# A minibinder against a Microbulbifer GNAT acetyltransferase domain

The starting design is a 72-residue minibinder that rests a loop and its second helix against an acetyltransferase (GNAT) domain-containing protein from Microbulbifer. All structures are computed, and each effect on binding reflects a prediction model's assessment of the interface, not a measurement.

Target: MIRRLITSDAERLQRLWMDTFSQAHPSLPLCYWRARLPDLHRCWGEETVLVYCSGGTDRADGMIATSKGGELTCLFVARALQGTGAGSDLLSGVLGTQPWLSVCVLEENLGARYFFQRHGFREHERRYCPVARQDQLLMHRAGRRSNLRTRA

Starting design: MKEYKDIKVLSKKPDDGDNLYVKVEVDGKKYKLKIKNKDRFTVDDLKEALKKAGLDLSATGILIVFINAAKL

The two are predicted to dock like this:
């Protein structure tokens, strides 16, 4: 089930966010993500924020956020739900509201890079991120005009 | 919005209907917010309640109230 973010989701979504992002980024320790909790909180104020609830529950098990300009600022699902289609369902929830989407993914996050490629995103640009000490990949959905390049 | 330096969520109390009453303190002044959907309120529900209470908070201030209301 996909629904809007509500106040009772906040505590669980914070735990899931820290768990999934630390797992996806082996070079970045948990303290890095704890210091970036304000980034998650800012995503809750985005134009569109949707929550995934599994199996007839009202429990928040994943989240997606998109800005007014079509930037996908946040997407994660509980580890137990990865590979089950939950992330695809969340992405589908925002595709109909935007002419195109963009996302930034850190180089080491192989799972996210594969996920977005499977869903029609293509890499258009890489920029070095000094804070993360690795490249940040800007990916866009296929079929949109772009003046960016991919490194692949 | 004006930059409020001191925003505190003091309490919350559901009514028998669909409302949550949340008391906040903004720069030493106390306000009572009437928010729809009780503990299941959205950011938009909070924005509506703030508007009705005459509070013009920044995006950051709104999220401070949202997050801290979830803790109570």
């Amino acid at each position: 089930m996909i629904r809007r973010l509500i106040t009772s989701d906040a505590e669980r979504l914070q735990r899931l966010w820290m768990d999934t992002f630390s797992q996806a980024h082996p070079s970045l320790p948990l303290c890095y993500w704890r210091a970036r909790l304000p980034d998650l909180h800012r995503c809750w104020g985005e134009e569109t924020v949707l929550v995934y609830c599994s199996g007839g529950t009202d429990r928040a098990d994943g989240m997606i956020a998109t800005s007014k300009g079509g930037e996908l600022t946040c997407l994660f699902v509980a580890r137990a739900l990865q590979g089950t289609g939950a992330g695809s369902d969340l992405l589908s929830g925002v595709l109909g509201t935007q002419p195109w989407l963009s996302v930034c993914v850190l180089e080491e996050n192989l799972g996210a890079r594969y996920f977005f490629q499977r869903h029609g995103f293509r890499e258009h640009e890489r920029r070095y991120c000094p804070v993360a000490r690795q490249d940040q990949l800007l990916m866009h959905r296929a079929g949109r005009r772009s003046n960016l390049r991919t490194r692949a | 919005m004006k930059e409020y330096k001191d925003i505190k969520v003091l309490s919350k109390k559901p009514d028998d209907g669909d409302n949550l009453y949340v008391k906040v303190e903004v720069d030493g002044k106390k306000y009572k917010l009437k928010i729809k959907n009780k503990d299941r309120f959205t950011v938009d529900d909070l924005k509506e309640a703030l508007k009705k209470a005459g509070l013009d908070l920044s995006a950051t201030g709104i999220l401070i109230v949202f997050i801290n209301a979830a803790k109570l």

In the binder's loop, Asp39 and Phe41 hydrogen-bond to the backbone around target Thr7 and Ser8. Binder Arg40 lies against target Ile6 and forms a salt bridge with Asp58, close to the like-charged Arg3. Binder Asp44 pairs with target Arg4. From the second helix, Leu63, Phe66 and Ile67 gather around target Trp44, while Ala70 meets target Thr7.

## The loop and the helix over target Trp44

With Arg40Tyr, Phe41Asp, Leu63Ser and Ile67Asn, predicted affinity decreases relative to the start. The binder cannot be placed reliably, so its new contacts are unknown. Losing the salt bridge to target Asp58 and putting polar groups against target Trp44 are both plausible costs.

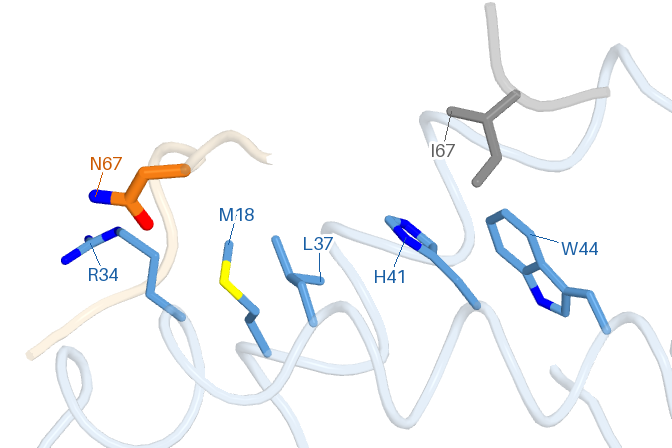
Ile67Asn overlaid on the earlier pose near target His41 and Trp44, with the old side chain gray, the new one orange and target residues blue. In every panel, a dashed line is a polar contact in that particular model; the discussion ignores those that don't recur across predictions.

Asp39Ala, Thr42Ala and Ile67Phe also weaken the modelled interaction, leaving the pose uncertain. Alanine cannot reproduce binder Asp39's side-chain hydrogen bond to target Thr7, and a rigid phenyl ring may fit poorly where isoleucine meets target His41 and Trp44.

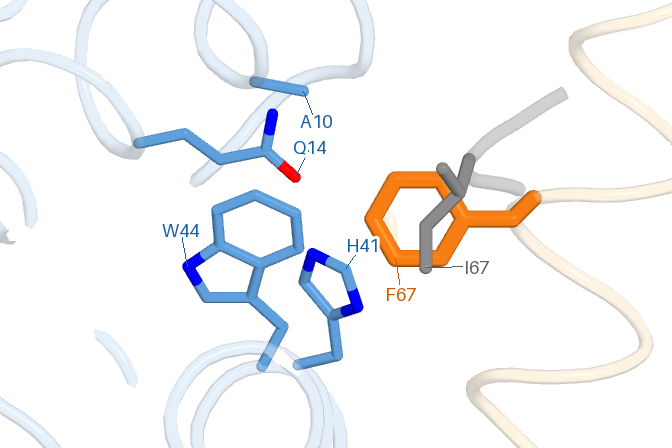
Ile67Phe with target Ala10, Gln14, His41 and Trp44.

Combining Lys23Arg, Phe41Gln and Leu63Ile lowers predicted affinity. Binder Lys23 has no steady target contact, whereas Phe41 touches target Thr7 and Leu63 touches target Trp44. Without a dependable pose, their effects cannot be separated.

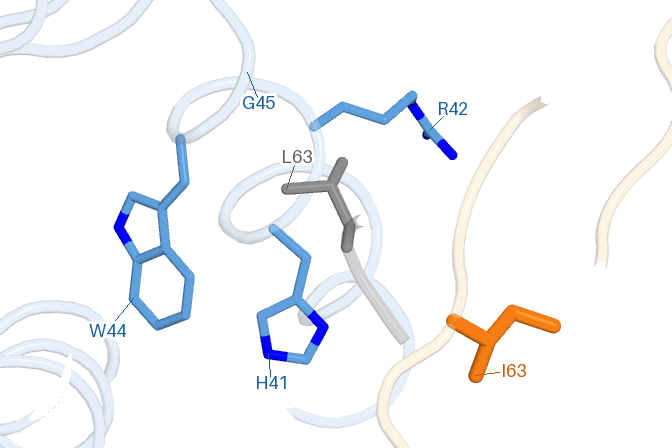
Leu63Ile overlaid on the earlier pose beside target His41, Trp44 and Gly45.

For Arg40Lys, Asp44Glu and Phe66Leu, the modelled interaction gets weaker and the placement is doubtful. Both charges survive, but their reach changes. Leucine also offers less surface than the ring spanning target Leu5, Thr7 and Trp44.

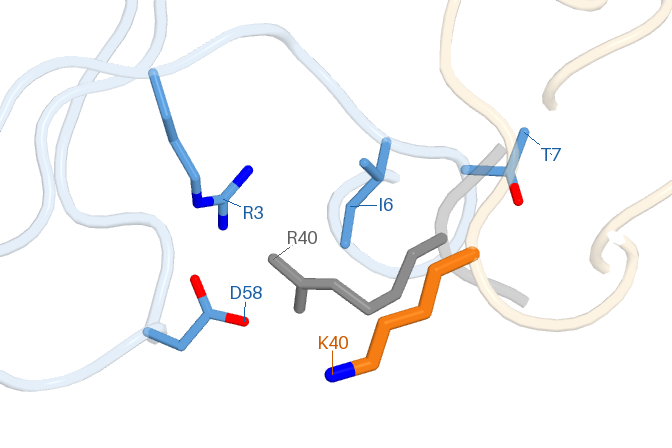
Arg40Lys with target Arg3, Ile6, Thr7 and Asp58.

Predicted affinity decreases with Asp39Ser and Arg40Leu, and no convincing pose emerges. Leucine could still cover target Ile6 but cannot pair with Asp58. Serine may also miss aspartate's hydrogen bond to target Thr7.

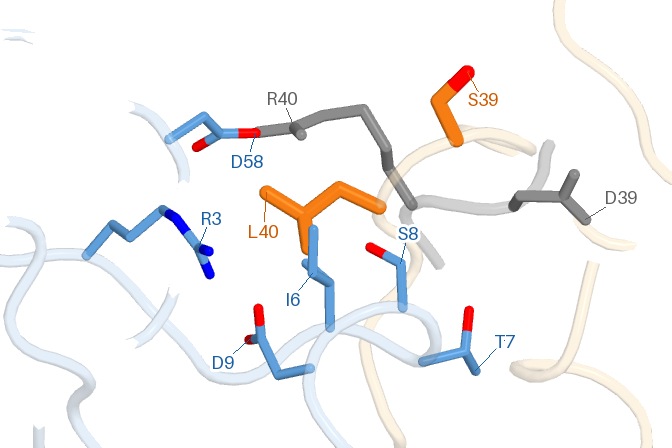
Arg40Leu and Asp39Ser overlaid on the earlier pose near target Ile6, Thr7, Ser8 and Asp58.

Phe41Trp, Asp44Glu and Ala70Thr give a weaker modelled interaction, again without a settled pose. Binder positions 41 and 70 both border target Thr7, so enlarging them together may crowd it, while glutamate could shift the pairing with target Arg4.

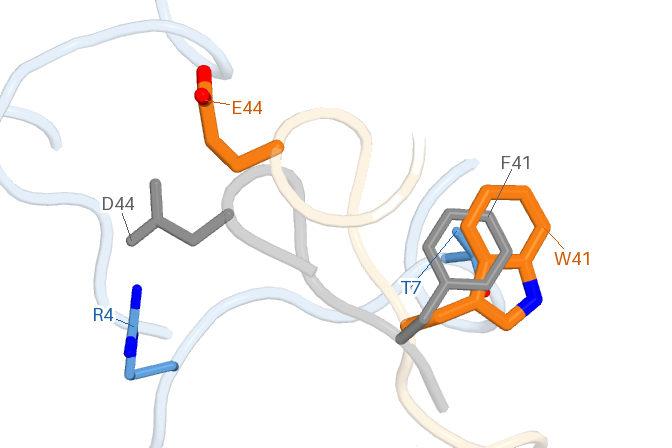
Phe41Trp and Asp44Glu overlaid on the earlier pose beside target Arg4 and Thr7.

A design with Lys13Glu, Arg40Lys, Asp44Glu and Ala59Phe has lower predicted affinity and no trustworthy placement. Binder Lys13 and Ala59 have no regular target contacts to lose. Altered salt bridges to target Asp58 and Arg4 may matter, as may the added ring's bulk.

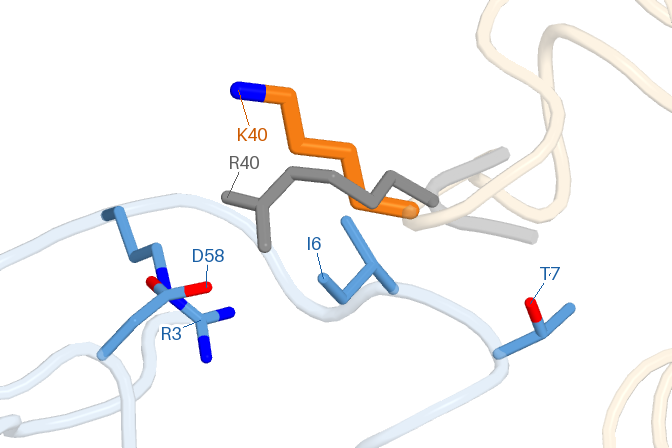
Arg40Lys overlaid on the earlier pose among target Arg3, Ile6 and Asp58.

The modelled interaction weakens with Asp39Ser, Phe41Leu and Leu63Arg. The pose is unresolved, but the loop changes on both sides of its contact with target Thr7. Arginine also brings a long, charged group to a hydrophobic contact with target Trp44.

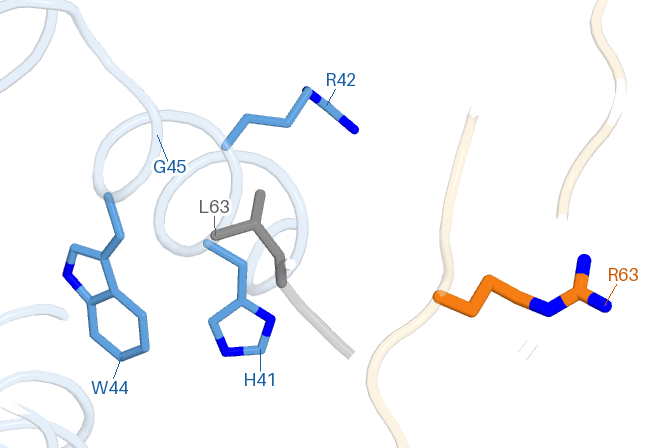
Leu63Arg overlaid on the earlier pose near target His41, Arg42, Trp44 and Gly45.

Changing only the second helix, through Phe66Thr and Ile67His, decreases predicted affinity and leaves the docking uncertain. Both original side chains lie against target Trp44, so their more polar replacements probably cover its indole ring less well.

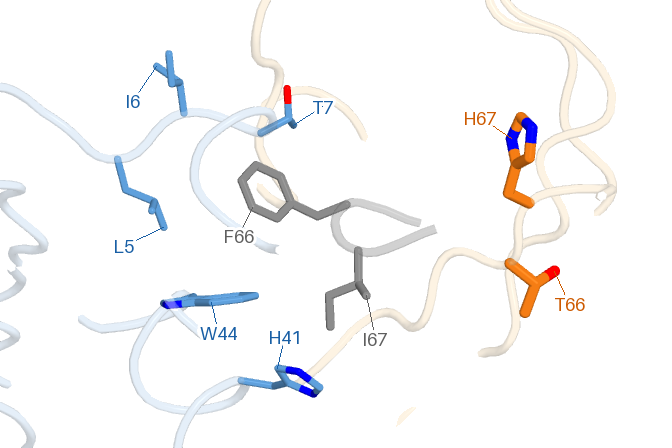
Ile67His and Phe66Thr overlaid on the earlier pose with target Leu5, Thr7, His41 and Trp44.

Asp39Asn, Arg40Lys, Val43Tyr and Phe66Leu together reduce predicted affinity. Binder Val43 only grazes target Trp44, and with no reliable pose, tyrosine's fit is unknown. The design also repeats two earlier substitutions, giving up arginine's guanidinium and phenylalanine's ring.

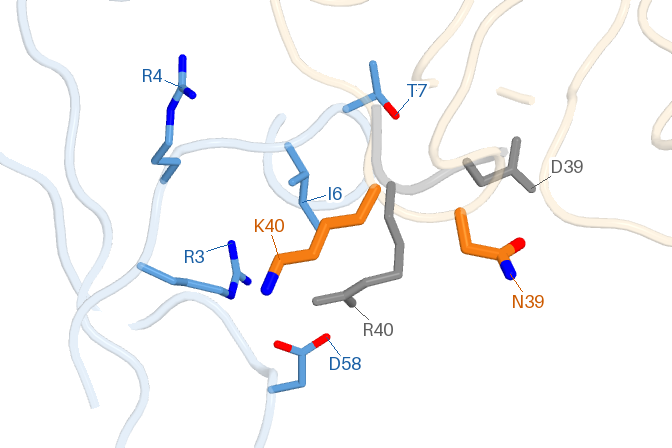
Arg40Lys and Asp39Asn overlaid on the earlier pose near target Arg3, Ile6, Thr7 and Asp58.

With Arg40Trp, Phe41Gln and Thr42Met, the modelled interaction gets weaker and the binder finds no clear position. Tryptophan cannot form the salt bridge to target Asp58, and methionine adds bulk where threonine just brushes target Arg4, Leu5 and Ile6.

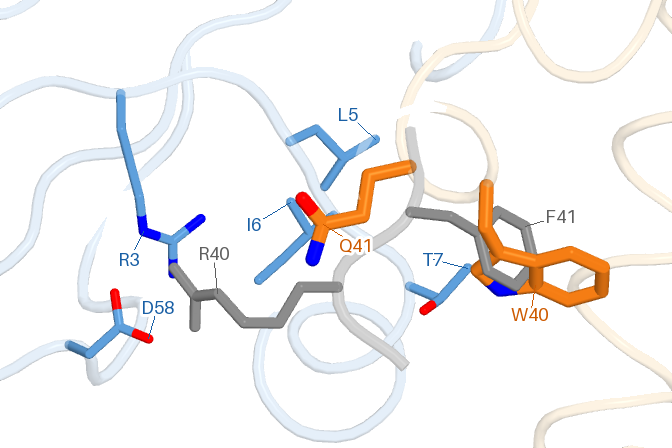
Arg40Trp and Phe41Gln overlaid on the earlier pose beside target Ile6, Thr7 and Asp58.

Arg40Glu with Phe66Tyr lowers predicted affinity, and the pose is again unreliable. Charge reversal might suit target Arg3, but it would repel target Asp58. Tyrosine meanwhile adds a hydroxyl to a largely nonpolar contact.

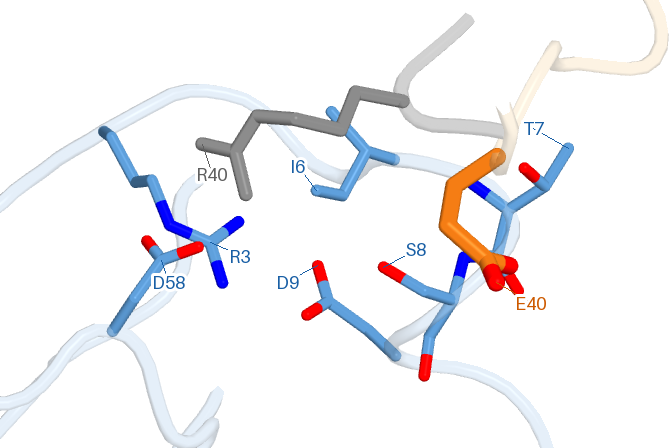
Arg40Glu overlaid on the earlier pose with target Arg3, Ile6, Asp9 and Asp58.

Predicted affinity falls for Arg40His, Phe41Tyr, Leu63Ile and Phe66Tyr, with no secure placement. Histidine is shorter than arginine and mostly neutral, so it is probably a poor partner for target Asp58. Both new hydroxyls may also need hydrogen-bond partners near target Thr7.

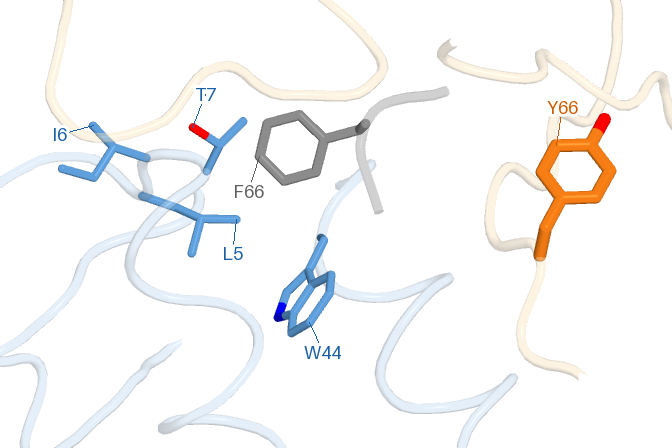
Phe66Tyr overlaid on the earlier pose among target Leu5, Ile6, Thr7 and Trp44.

## Packing around target Thr7 and Gly45

With Phe41Pro, Leu46Ile, Leu63Ile and Ala69Ile, the modelled interaction gets much stronger, making this the best design so far. Binder Pro41 keeps the packing and backbone hydrogen bond with target Thr7, and its ring may stiffen the loop. Binder Ile63 reaches target His41 and Gly45 as well as Trp44, which leucine alone contacts at the start.

Binder Ile46 and Ile69 now skim target Thr7, and Phe66 gains contact with target Ile6, although binder Asp39 loses its hydrogen bond to Thr7. No substitution earns sole credit, and Leu63Ile also appears in two weaker designs. The whole set carries forward.

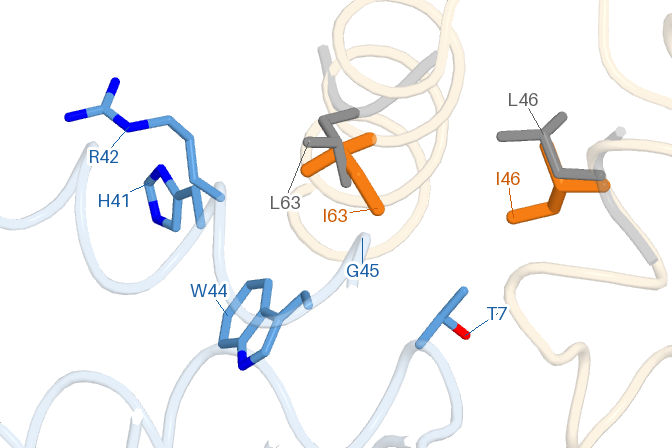
Leu63Ile and Leu46Ile with target Thr7, His41, Trp44 and Gly45.

On that background, Arg40Leu, Thr42Met, Val43Asp and Ile46Ser sharply decrease predicted affinity, and the pose becomes uncertain. The bridge to target Asp58 is no longer possible. Polar residues also replace hydrophobic ones that lightly touch target Leu5, Trp44 and Thr7, possibly loosening the binder's first helix.

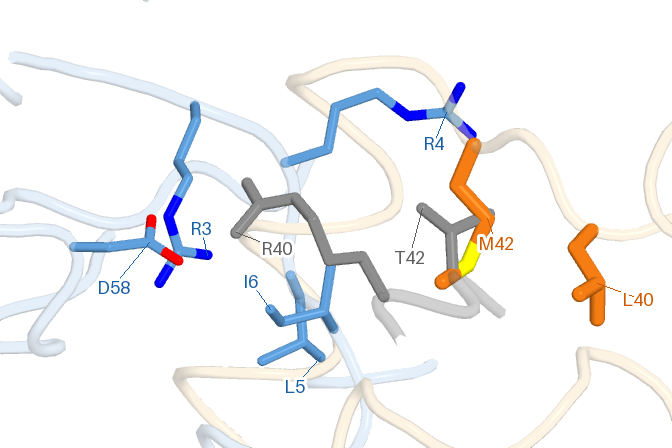
Arg40Leu and Thr42Met overlaid on the earlier pose near target Arg4, Leu5, Ile6 and Asp58.

Adding Ala59Val and Ile64Thr to the best design so far increases predicted affinity, and both are kept. Binder Val59 reaches target Gly45, which alanine does not steadily contact. Glycine has no side chain, so a modestly larger group can plausibly settle against its backbone. Binder position 64 has no steady target contact either way, leaving its contribution unexplained.

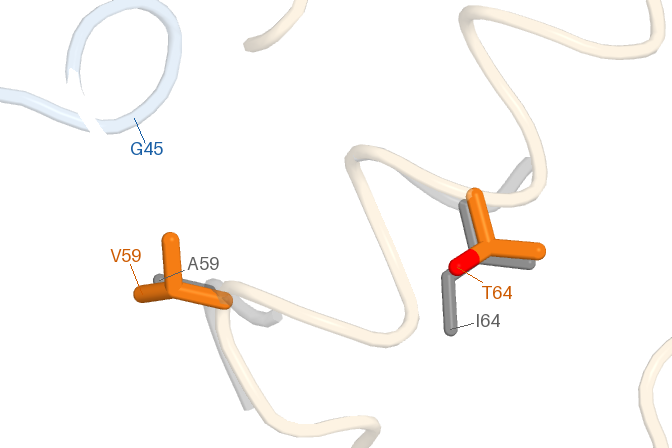
Ala59Val and Ile64Thr with target Gly45.

## The first helix and the interface edges

The modelled interaction gets stronger with Asp39Asn, Val43Lys and Leu57Met, and all three join the best design so far. Where valine only brushes target Leu5 and Trp44, binder Lys43 hydrogen-bonds to the backbone of target Trp44 and Glu46. Its long, amine-tipped side chain suits carbonyls exposed at a helix end, a plausible source of the gain.

Binder Asn39 picks up a faint contact with target Ser8, Met57 stays clear of the target, and Ile69 now sits firmly against target Thr7.

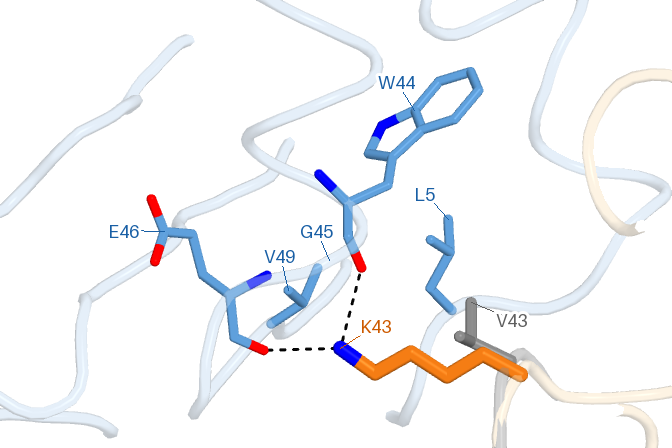
Val43Lys with target Leu5, Trp44, Gly45, Glu46 and Val49.

Introducing Arg40Lys and Ile69Asn makes predicted affinity drop steeply, with no dependable pose. Lysine keeps the charge but may not match arginine's geometry against target Ile6 and Asp58. Asparagine removes a hydrophobic surface from target Thr7. Either could be responsible, and neither is kept.

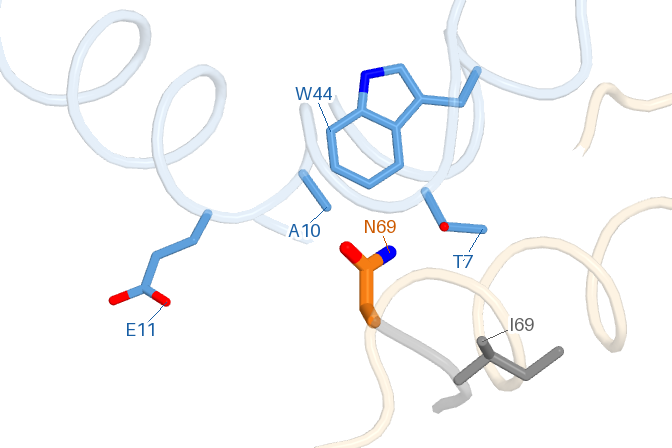
Ile69Asn overlaid on the earlier pose near target Thr7, Ala10, Glu11 and Trp44.

## What the target wants

The best design overall carries Asp39Asn, Phe41Pro, Val43Lys, Leu46Ile, Leu57Met, Ala59Val, Leu63Ile, Ile64Thr and Ala69Ile. Its interface is confidently modelled, and its predicted affinity is far higher than the start's.

Final design: MKEYKDIKVLSKKPDDGDNLYVKVEVDGKKYKLKIKNKNRPTKDDIKEALKKAGLDMSVTGIITVFINIAKL

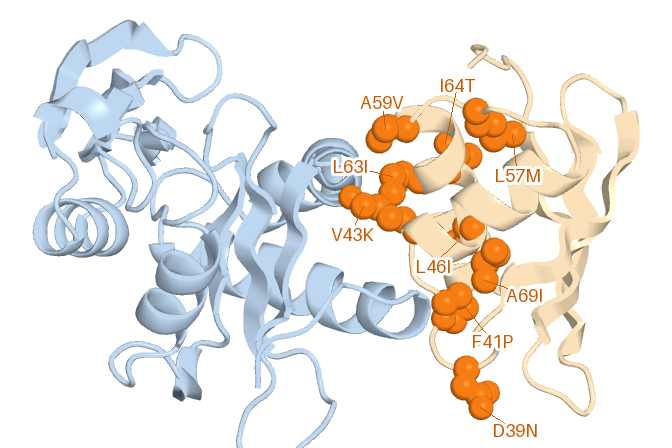
The final complex, with the target pale blue, the binder pale orange and side chains that differ from the start as orange spheres.

The predictions favor a hydrophobic helix face over target His41, Trp44 and Gly45, made of compact, branched Val59, Ile63 and Ile67. Binder Phe66 extends that face to target Leu5, Ile6 and Thr7, with Ile69 and the small Ala70 closing around Thr7.

Along the target's N-terminal stretch, they favor binder Arg40 for Ile6 and Asp58, Pro41 for packing and backbone bonding at Thr7, and Thr42 against Arg4. Binder Lys43 supplies a long hydrogen-bond donor for the backbone of target Trp44 and Glu46.

The predictions argue against replacing binder Arg40, even with lysine, against swapping out Phe66, and against polar residues at binder positions 63, 67 and 69. Every design doing so has lower predicted affinity, but each carries other substitutions too, so these remain inferences from combinations.